The target is the NADP-dependent 3-hydroxy acid dehydrogenase YdfG from Fusobacteriaceae.

Target sequence: MKNALITGATSGIGASFARRLGKEKYNLYITGRRVEIIEKLACDLRKKYNIKVTVMLVDFTLPQEVDNFLKKIEMIPFDFLINNVGFGHKKKFFDDTYKKQNEMIEAHIISFCKITHLVSKNMIDNKRGNIINVSSLAGFSPTSFNHLYSATKSFIITFTESLHLELSSFGIRVQVLCPGFTRSDFHNSLDIKEKTFKNRGLIRWMDPDKVTTLSLKSLNKKGGLYIPGLSNKIIYIIVKILPKRLYYFLAKKIKI

Starting binder sequence: DYSEIFALLAAAMYEAYSEGWIDEEDEDEFLDLLEAMYKAFSGSDDDDLAQYFKALYEKLSERR

Co-folded model of the target and the binder:
Amino acid sequence: MKNALITGATSGIGASFARRLGKEKYNLYITGRRVEIIEKLACDLRKKYNIKVTVMLVDFTLPQEVDNFLKKIEMIPFDFLINNVGFGHKKKFFDDTYKKQNEMIEAHIISFCKITHLVSKNMIDNKRGNIINVSSLAGFSPTSFNHLYSATKSFIITFTESLHLELSSFGIRVQVLCPGFTRSDFHNSLDIKEKTFKNRGLIRWMDPDKVTTLSLKSLNKKGGLYIPGLSNKIIYIIVKILPKRLYYFLAKKIKI
Amino acid sequence: DYSEIFALLAAAMYEAYSEGWIDEEDEDEFLDLLEAMYKAFSGSDDDDLAQYFKALYEKLSERR
Repeated sequence: MKNALITGATSGIGASFARRLGKEKYNLYITGRRVEIIEKLACDLRKKYNIKVTVMLVDFTLPQEVDNFLKKIEMIPFDFLINNVGFGHKKKFFDDTYKKQNEMIEAHIISFCKITHLVSKNMIDNKRGNIINVSSLAGFSPTSFNHLYSATKSFIITFTESLHLELSSFGIRVQVLCPGFTRSDFHNSLDIKEKTFKNRGLIRWMDPDKVTTLSLKSLNKKGGLYIPGLSNKIIYIIVKILPKRLYYFLAKKIKI
Repeated sequence: DYSEIFALLAAAMYEAYSEGWIDEEDEDEFLDLLEAMYKAFSGSDDDDLAQYFKALYEKLSERR
């Protein structure tokens, strides 16, 4: 029986990966903080795919909870790891407490590294496994009010590309997934206006099921950096080829 | 002047294809974009970039 660990499983992309891997008959270990949402997801997955689903409640901003979580999983051989814990934080640099900023570092970097290190050891020993680390197109493009989100997502990109280069010789497939704007069930609440989901030129909102389908298809062909959607690939290339001074000029003119 | 914007888009499309970024799943959308680009430049001065996109469109259309 194949085991998969999916962190941040209640988000749109995380829940979509859980459905994709559940259909492939993986026994799932899913994490989240919101009991009602994650238990409903687990129930639906067990019923639909006739698989074992283990729910683990973890706040990845809290080091003690992460350490307890790592102890619970250390003897489990995972064949698939989806690192998808992440949250946005769009605030001016000084309008937010350092505690809030530190929470992003804890979740996006420290917890991410600890989980990846623990799980990949068993994959290396068994010479097989799959790792998808979910980053963002924002990791390539610094913008105002996004300093830590962009920085931590950039960390995930470089970290994961290095792992891809190192672990491929062990038969381990490694991808950093860099989606653009993606529709989420969480965004359909009363706090989200219709204009938030509108496509604007090259900015195209993608369905999370399309993102995860393309991600898995790409992983089966090759590892490394994957950017789903043609418009997102073009945005990435534009950002890559722009001289820095021109990028800064345009970024200042284009407000959020 | 939007000619600079088109030049940037054209450079990105050229790199996207030449560096292997265009997935099988992107091909239909990429063909549509190629057609739009070379048609947008038809009737202007023939430049090397417009001719490149036309030739690429024809090559990729034949593969299908």

All structures and outcomes here are computed predictions, not laboratory measurements.

The first trial is E24P+E25K+F30A. Binding is expected to fall sharply relative to the reference, the best design so far, and no reliable complex is predicted. In the binder's second helix, E25 forms a salt bridge with target K217, and F30 rests against target L230. Lysine reverses the charge, alanine removes the ring, and proline at 24 may distort the helix, so any of them could be responsible. (Residues numbered above 200 always belong to the target.)

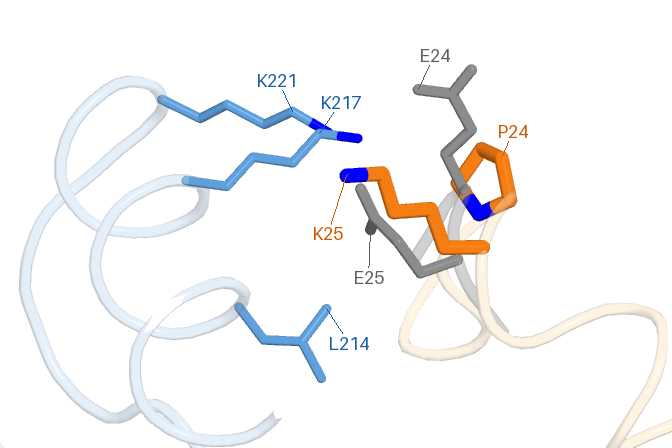
E25K and E24P beside target L214, K217 and K221, with old side chains gray, new ones orange and target residues blue. These views use one predicted model apiece and draw its polar contacts as dashes; only those that persist from model to model count as bonds in the text.

Swap in L8Q+F30H and the predicted result is a far weaker binder, with no dependable placement on the target. L8, in the first helix, lies against I238, I241 and L242. Both mutations put polar groups where hydrophobic side chains meet hydrophobic partners, which probably makes burial less favorable.

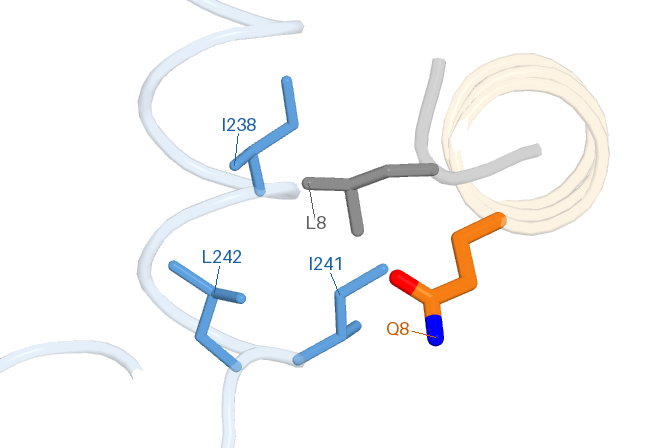
L8Q, overlaid on the reference pose, near target I238, I241 and L242.

Once A16L+W21M is adopted, the binder is predicted to hold the target more tightly. A16 only grazes I237, whereas leucine reaches K233, I234 and I237. In the adjoining loop, methionine keeps the tryptophan's contact with Y236 but gives up L225 and I237. Binder L9 also gains I234, while A12 loses I238. Fuller packing around I234 may explain the gain, though neither mutation is tested alone. This variant becomes the reference.

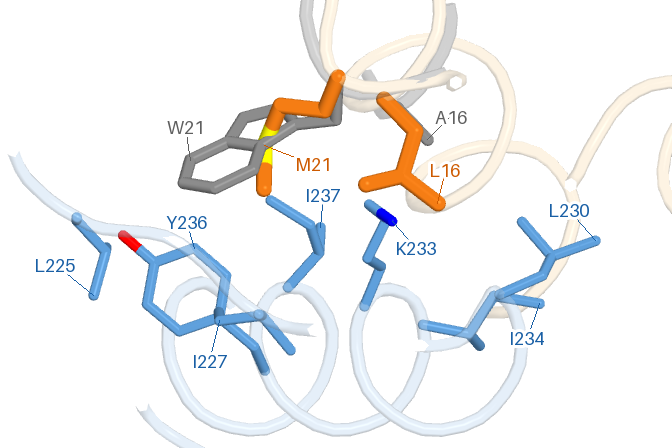
W21M and A16L among target residues including K233, I234, Y236 and I237.

The sequence containing A11R+E15R+D47T is predicted to bind more tightly and is carried forward. Arginine at 11 lies against I241, which alanine scarcely reaches. Arginine at 15 keeps the I237 contact but trades a salt bridge with K240 for a nearby like charge. Position 47, in the third helix, has no lasting target contact. Added packing at 11 may outweigh the unfavorable charge, but the contacts give only a partial explanation.

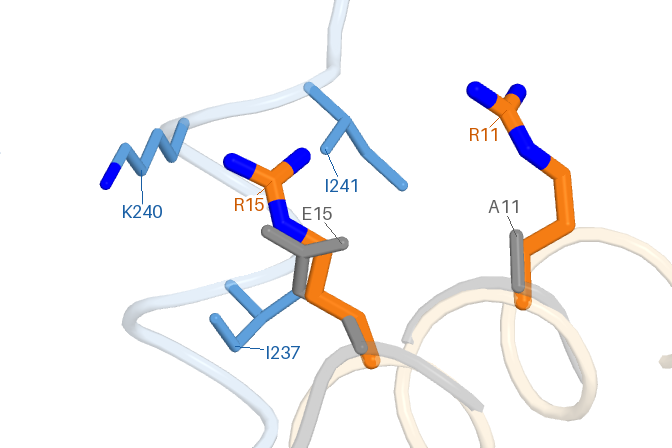
E15R and A11R beside target I237, K240 and I241.

Carrying L8F+R11K+R15Y, the binder is impaired in predicted binding. Phenylalanine adds L242 to the leucine's current partners, I238 and I241. Lysine keeps I241, and tyrosine touches I237 and I241 while removing the like charge near K240. These contacts do not account for the decline, although the two rings may fit awkwardly. Touching more residues need not mean fitting better.

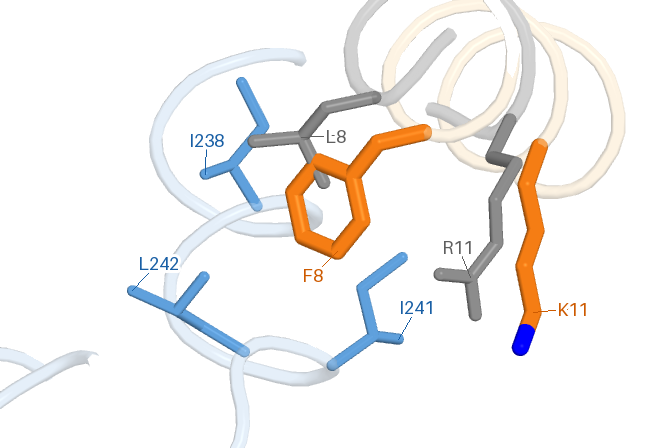
L8F and R11K beside target I238, I241 and L242.

With A7K+A55D, binding is expected to stay about level. These positions, in the first and third helices, make no sustained contact with the target before or after mutation, which probably explains why they accept charges. The reference is kept.

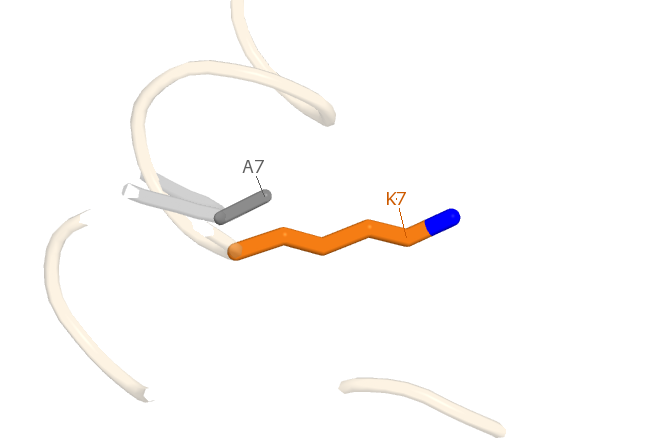
A7K, with no target residue near enough to show.

Swap in L8N+R11Q+D26P and predicted binding is far weaker, with no trustworthy pose. Asparagine is shorter and more polar than the leucine facing I238 and I241, and glutamine shortens the side chain lying on I241. Proline removes the charge with which D26 pairs with K233, and may strain the second helix beside L230. As with L8Q, a polar residue at 8 accompanies a large loss, though again among other mutations.

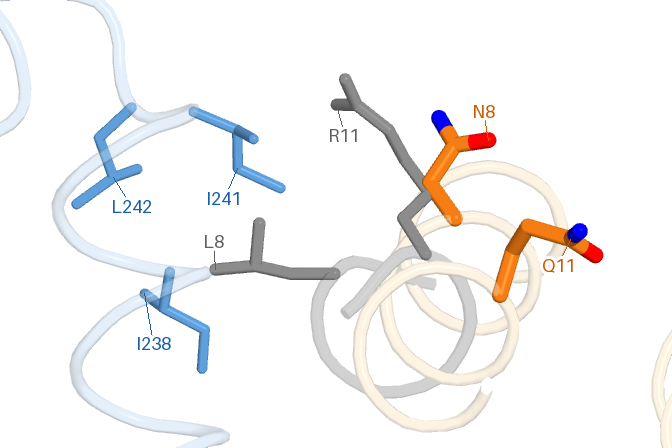
L8N and R11Q, overlaid on the reference pose, near target I238, I241 and L242.

Once A12L+E25D is introduced, the binder is predicted to bind much more loosely. Leucine at 12 touches I234 and I238 as well as the alanine's partner, I237, and aspartate at 25 keeps the K217 salt bridge. Binder M21 gains contacts too, but L8 loses I238, L9 loses I234 and R11 loses I241. The larger side chain may act as a wedge, lifting its neighbors off the target helix.

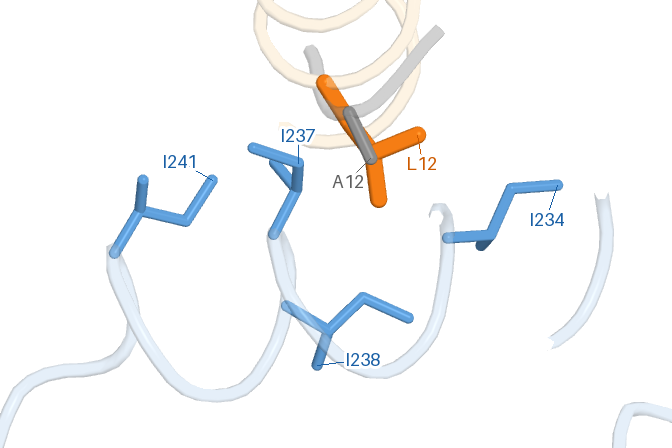
A12L among target I234, I237, I238 and I241.

The sequence containing E25L+D26W+F30M is predicted to bind far more loosely and finds no convincing position on the target. It removes the acids that pair with K217 and K233 and replaces the ring on L230 with a flexible chain. Hydrophobic bulk seems a poor substitute for charge pairing here, though the mutations' effects cannot be separated.

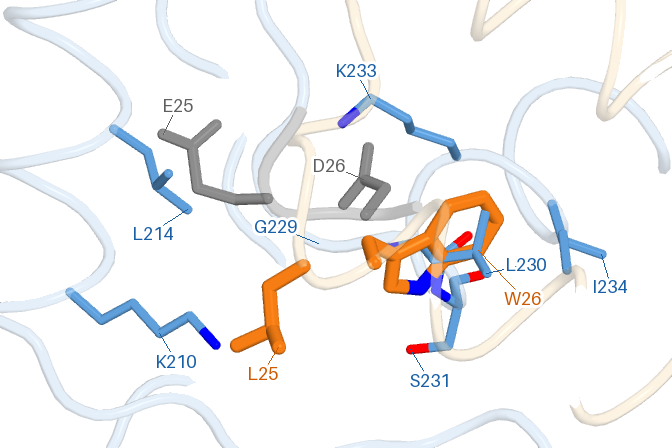
D26W and E25L, overlaid on the reference pose, near target residues including L214, L230 and K233.

Carrying L9I+L16Y, the binder is severely impaired in predicted binding, and its placement becomes uncertain. Both leucines contact I234, and L16 also meets K233 and I237. Isoleucine branches closer to the backbone and tyrosine is considerably larger, so either could spoil a snug fit.

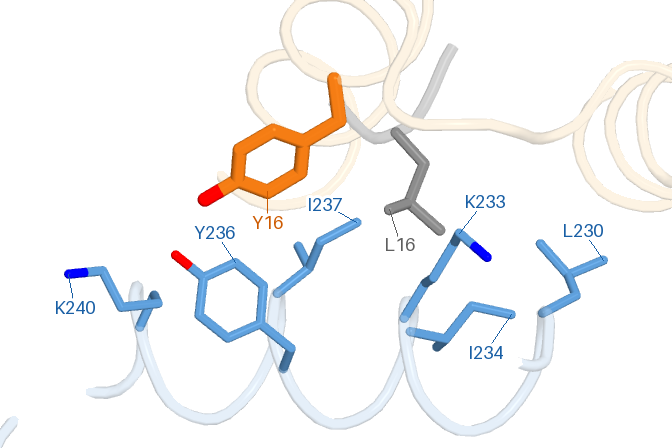
L16Y near target residues including K233, I234, Y236 and I237.

With G20K+F30P, binding is expected to drop steeply, and no reliable complex emerges. Loop residue G20 only brushes K222. Lysine would bring a like charge there and restrict a turn that may need glycine. Proline removes the ring on L230 and probably disrupts the second helix. Every variant replacing F30 has fared badly, though none changes it alone.

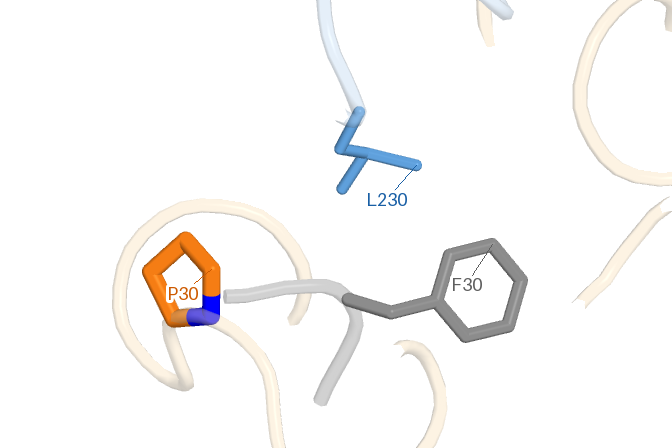
F30P, overlaid on the reference pose, beside target L230.

Swap in R11E+E25D and the binder is predicted to bind much like the reference, which stays in place. Glutamate still lies against I241, suggesting that the side chain's carbon stem matters more than its charge. Aspartate retains L214 and the K217 salt bridge, though binder D23 loses its packing against Y226. Since E25D is tolerated here, A12L is the likelier cause of that pair's earlier loss.

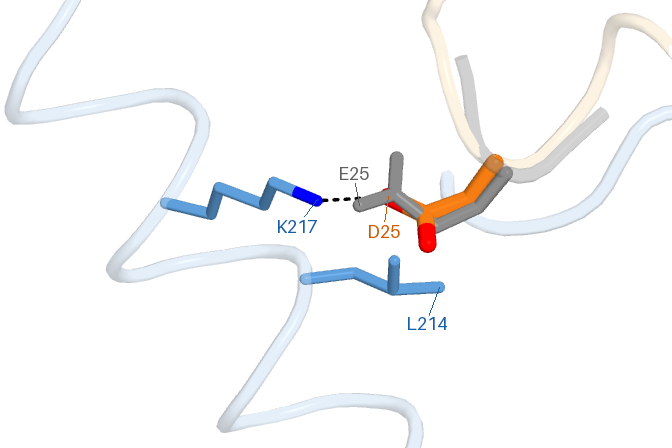
E25D beside target L214 and K217.

Once R15M+E24Y is introduced, the binder is predicted to bind about as before, so neither mutation is kept. Methionine retains I237, adds I241 and removes the like charge near K240. Tyrosine loses the salt bridge that E24 now makes with K217 and finds no steady partner. The effects may cancel, or both may be small.

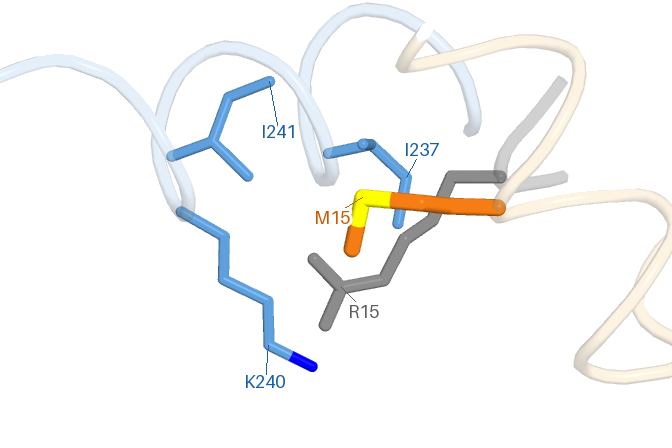
R15M beside target I237, K240 and I241.

The sequence containing R11E+R15Q+E62A has essentially unchanged predicted affinity, and the reference stands. Glutamate keeps I241, glutamine keeps I237 without a charge near K240, and position 62 has no persistent target contact. Neither arginine's positive charge appears necessary, so the earlier gain on introducing them is unlikely to rest on it.

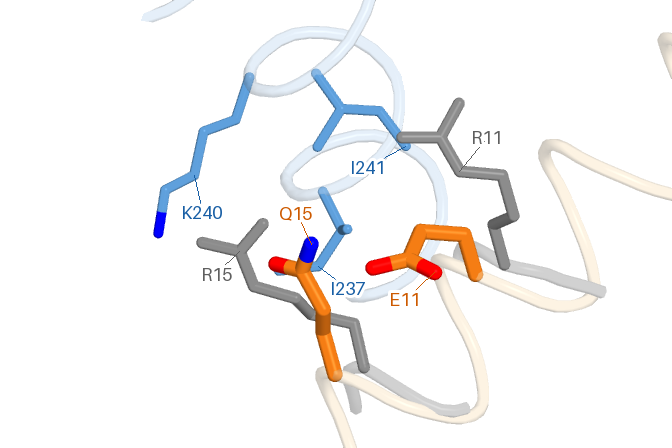
R15Q and R11E beside target I237, K240 and I241.

Carrying M13L+Y14Q+K54A, the binder is improved in predicted binding and becomes the reference. M13 has no stable target contact, but leucine reaches I234, joining binder L9 and L16 around it. Positions 14 and 54 stay out of regular contact. The new hydrophobic packing is a plausible cause, although the other mutations could help through the binder's fold.

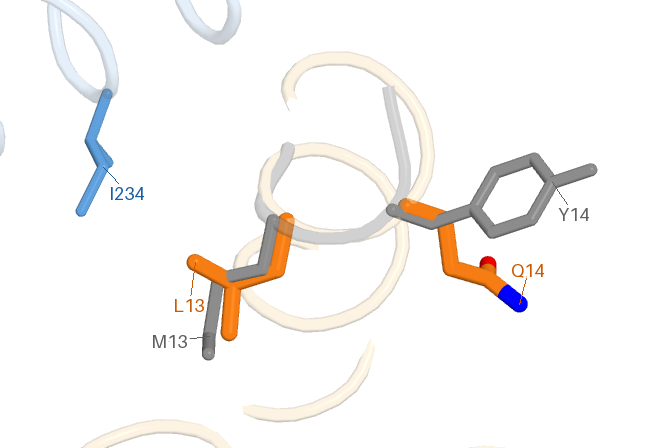
M13L and Y14Q with target I234.

With L33Y+L49S, binding is expected to increase, and both mutations are kept. L33, in the second helix, touches only L230, while the longer tyrosine spans L230 and I234. Position 49 has no steady target contact in either form. Further covering I234 may be what helps, though L33Y is not tested separately.

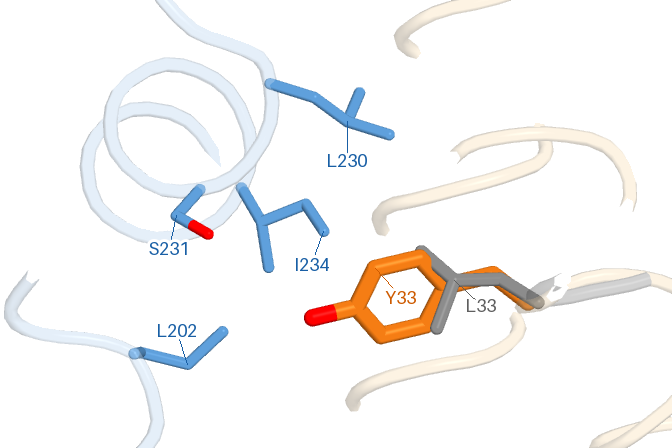
L33Y among target L202, L230, S231 and I234.

This last variant is the best overall, with a confidently modelled interface and predicted binding far stronger than at the start. It carries A11R+M13L+Y14Q+E15R+A16L+W21M+L33Y+D47T+L49S+K54A.

Final binder sequence: DYSEIFALLARALQRLYSEGMIDEEDEDEFLDYLEAMYKAFSGSDDTDSAQYFAALYEKLSERR

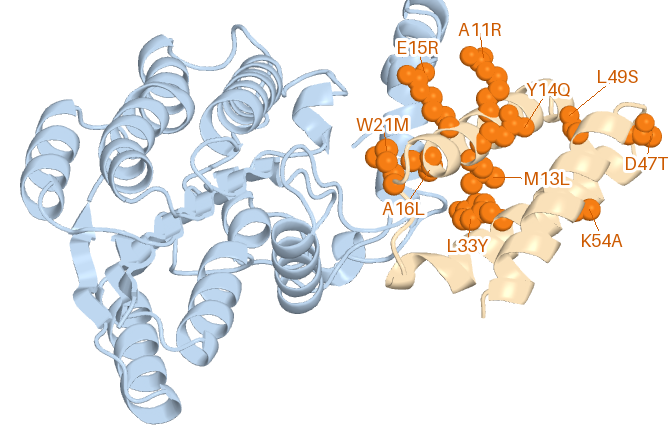
The final complex, with the target pale blue, the binder pale orange and side chains that differ from the start as orange spheres.

For this target, the predictions favor close hydrophobic packing along the helix running from L230 to I241. Binder leucines 9, 13 and 16 and Y33 gather around I234, L8 covers I238, I241 and L242, and F30 rests on L230. Position 12 seems best kept small. Positions 11 and 15 suit long side chains that lie on I241 and I237, with little apparent need for a particular charge.

Beside this patch, the favored design keeps M21 against Y236 and acids facing the target's lysines: D23 and D26 at K233, and glutamate or aspartate at 25 for K217. The acid at 24 appears more dispensable.

The predictions argue against polar or aromatic replacements for L8, extra bulk at 12 or 16, replacing F30, prolines in the second helix, and removing the acids at 25 and 26. Because every trial combines mutations, these are inferences about single positions that remain to be tested experimentally.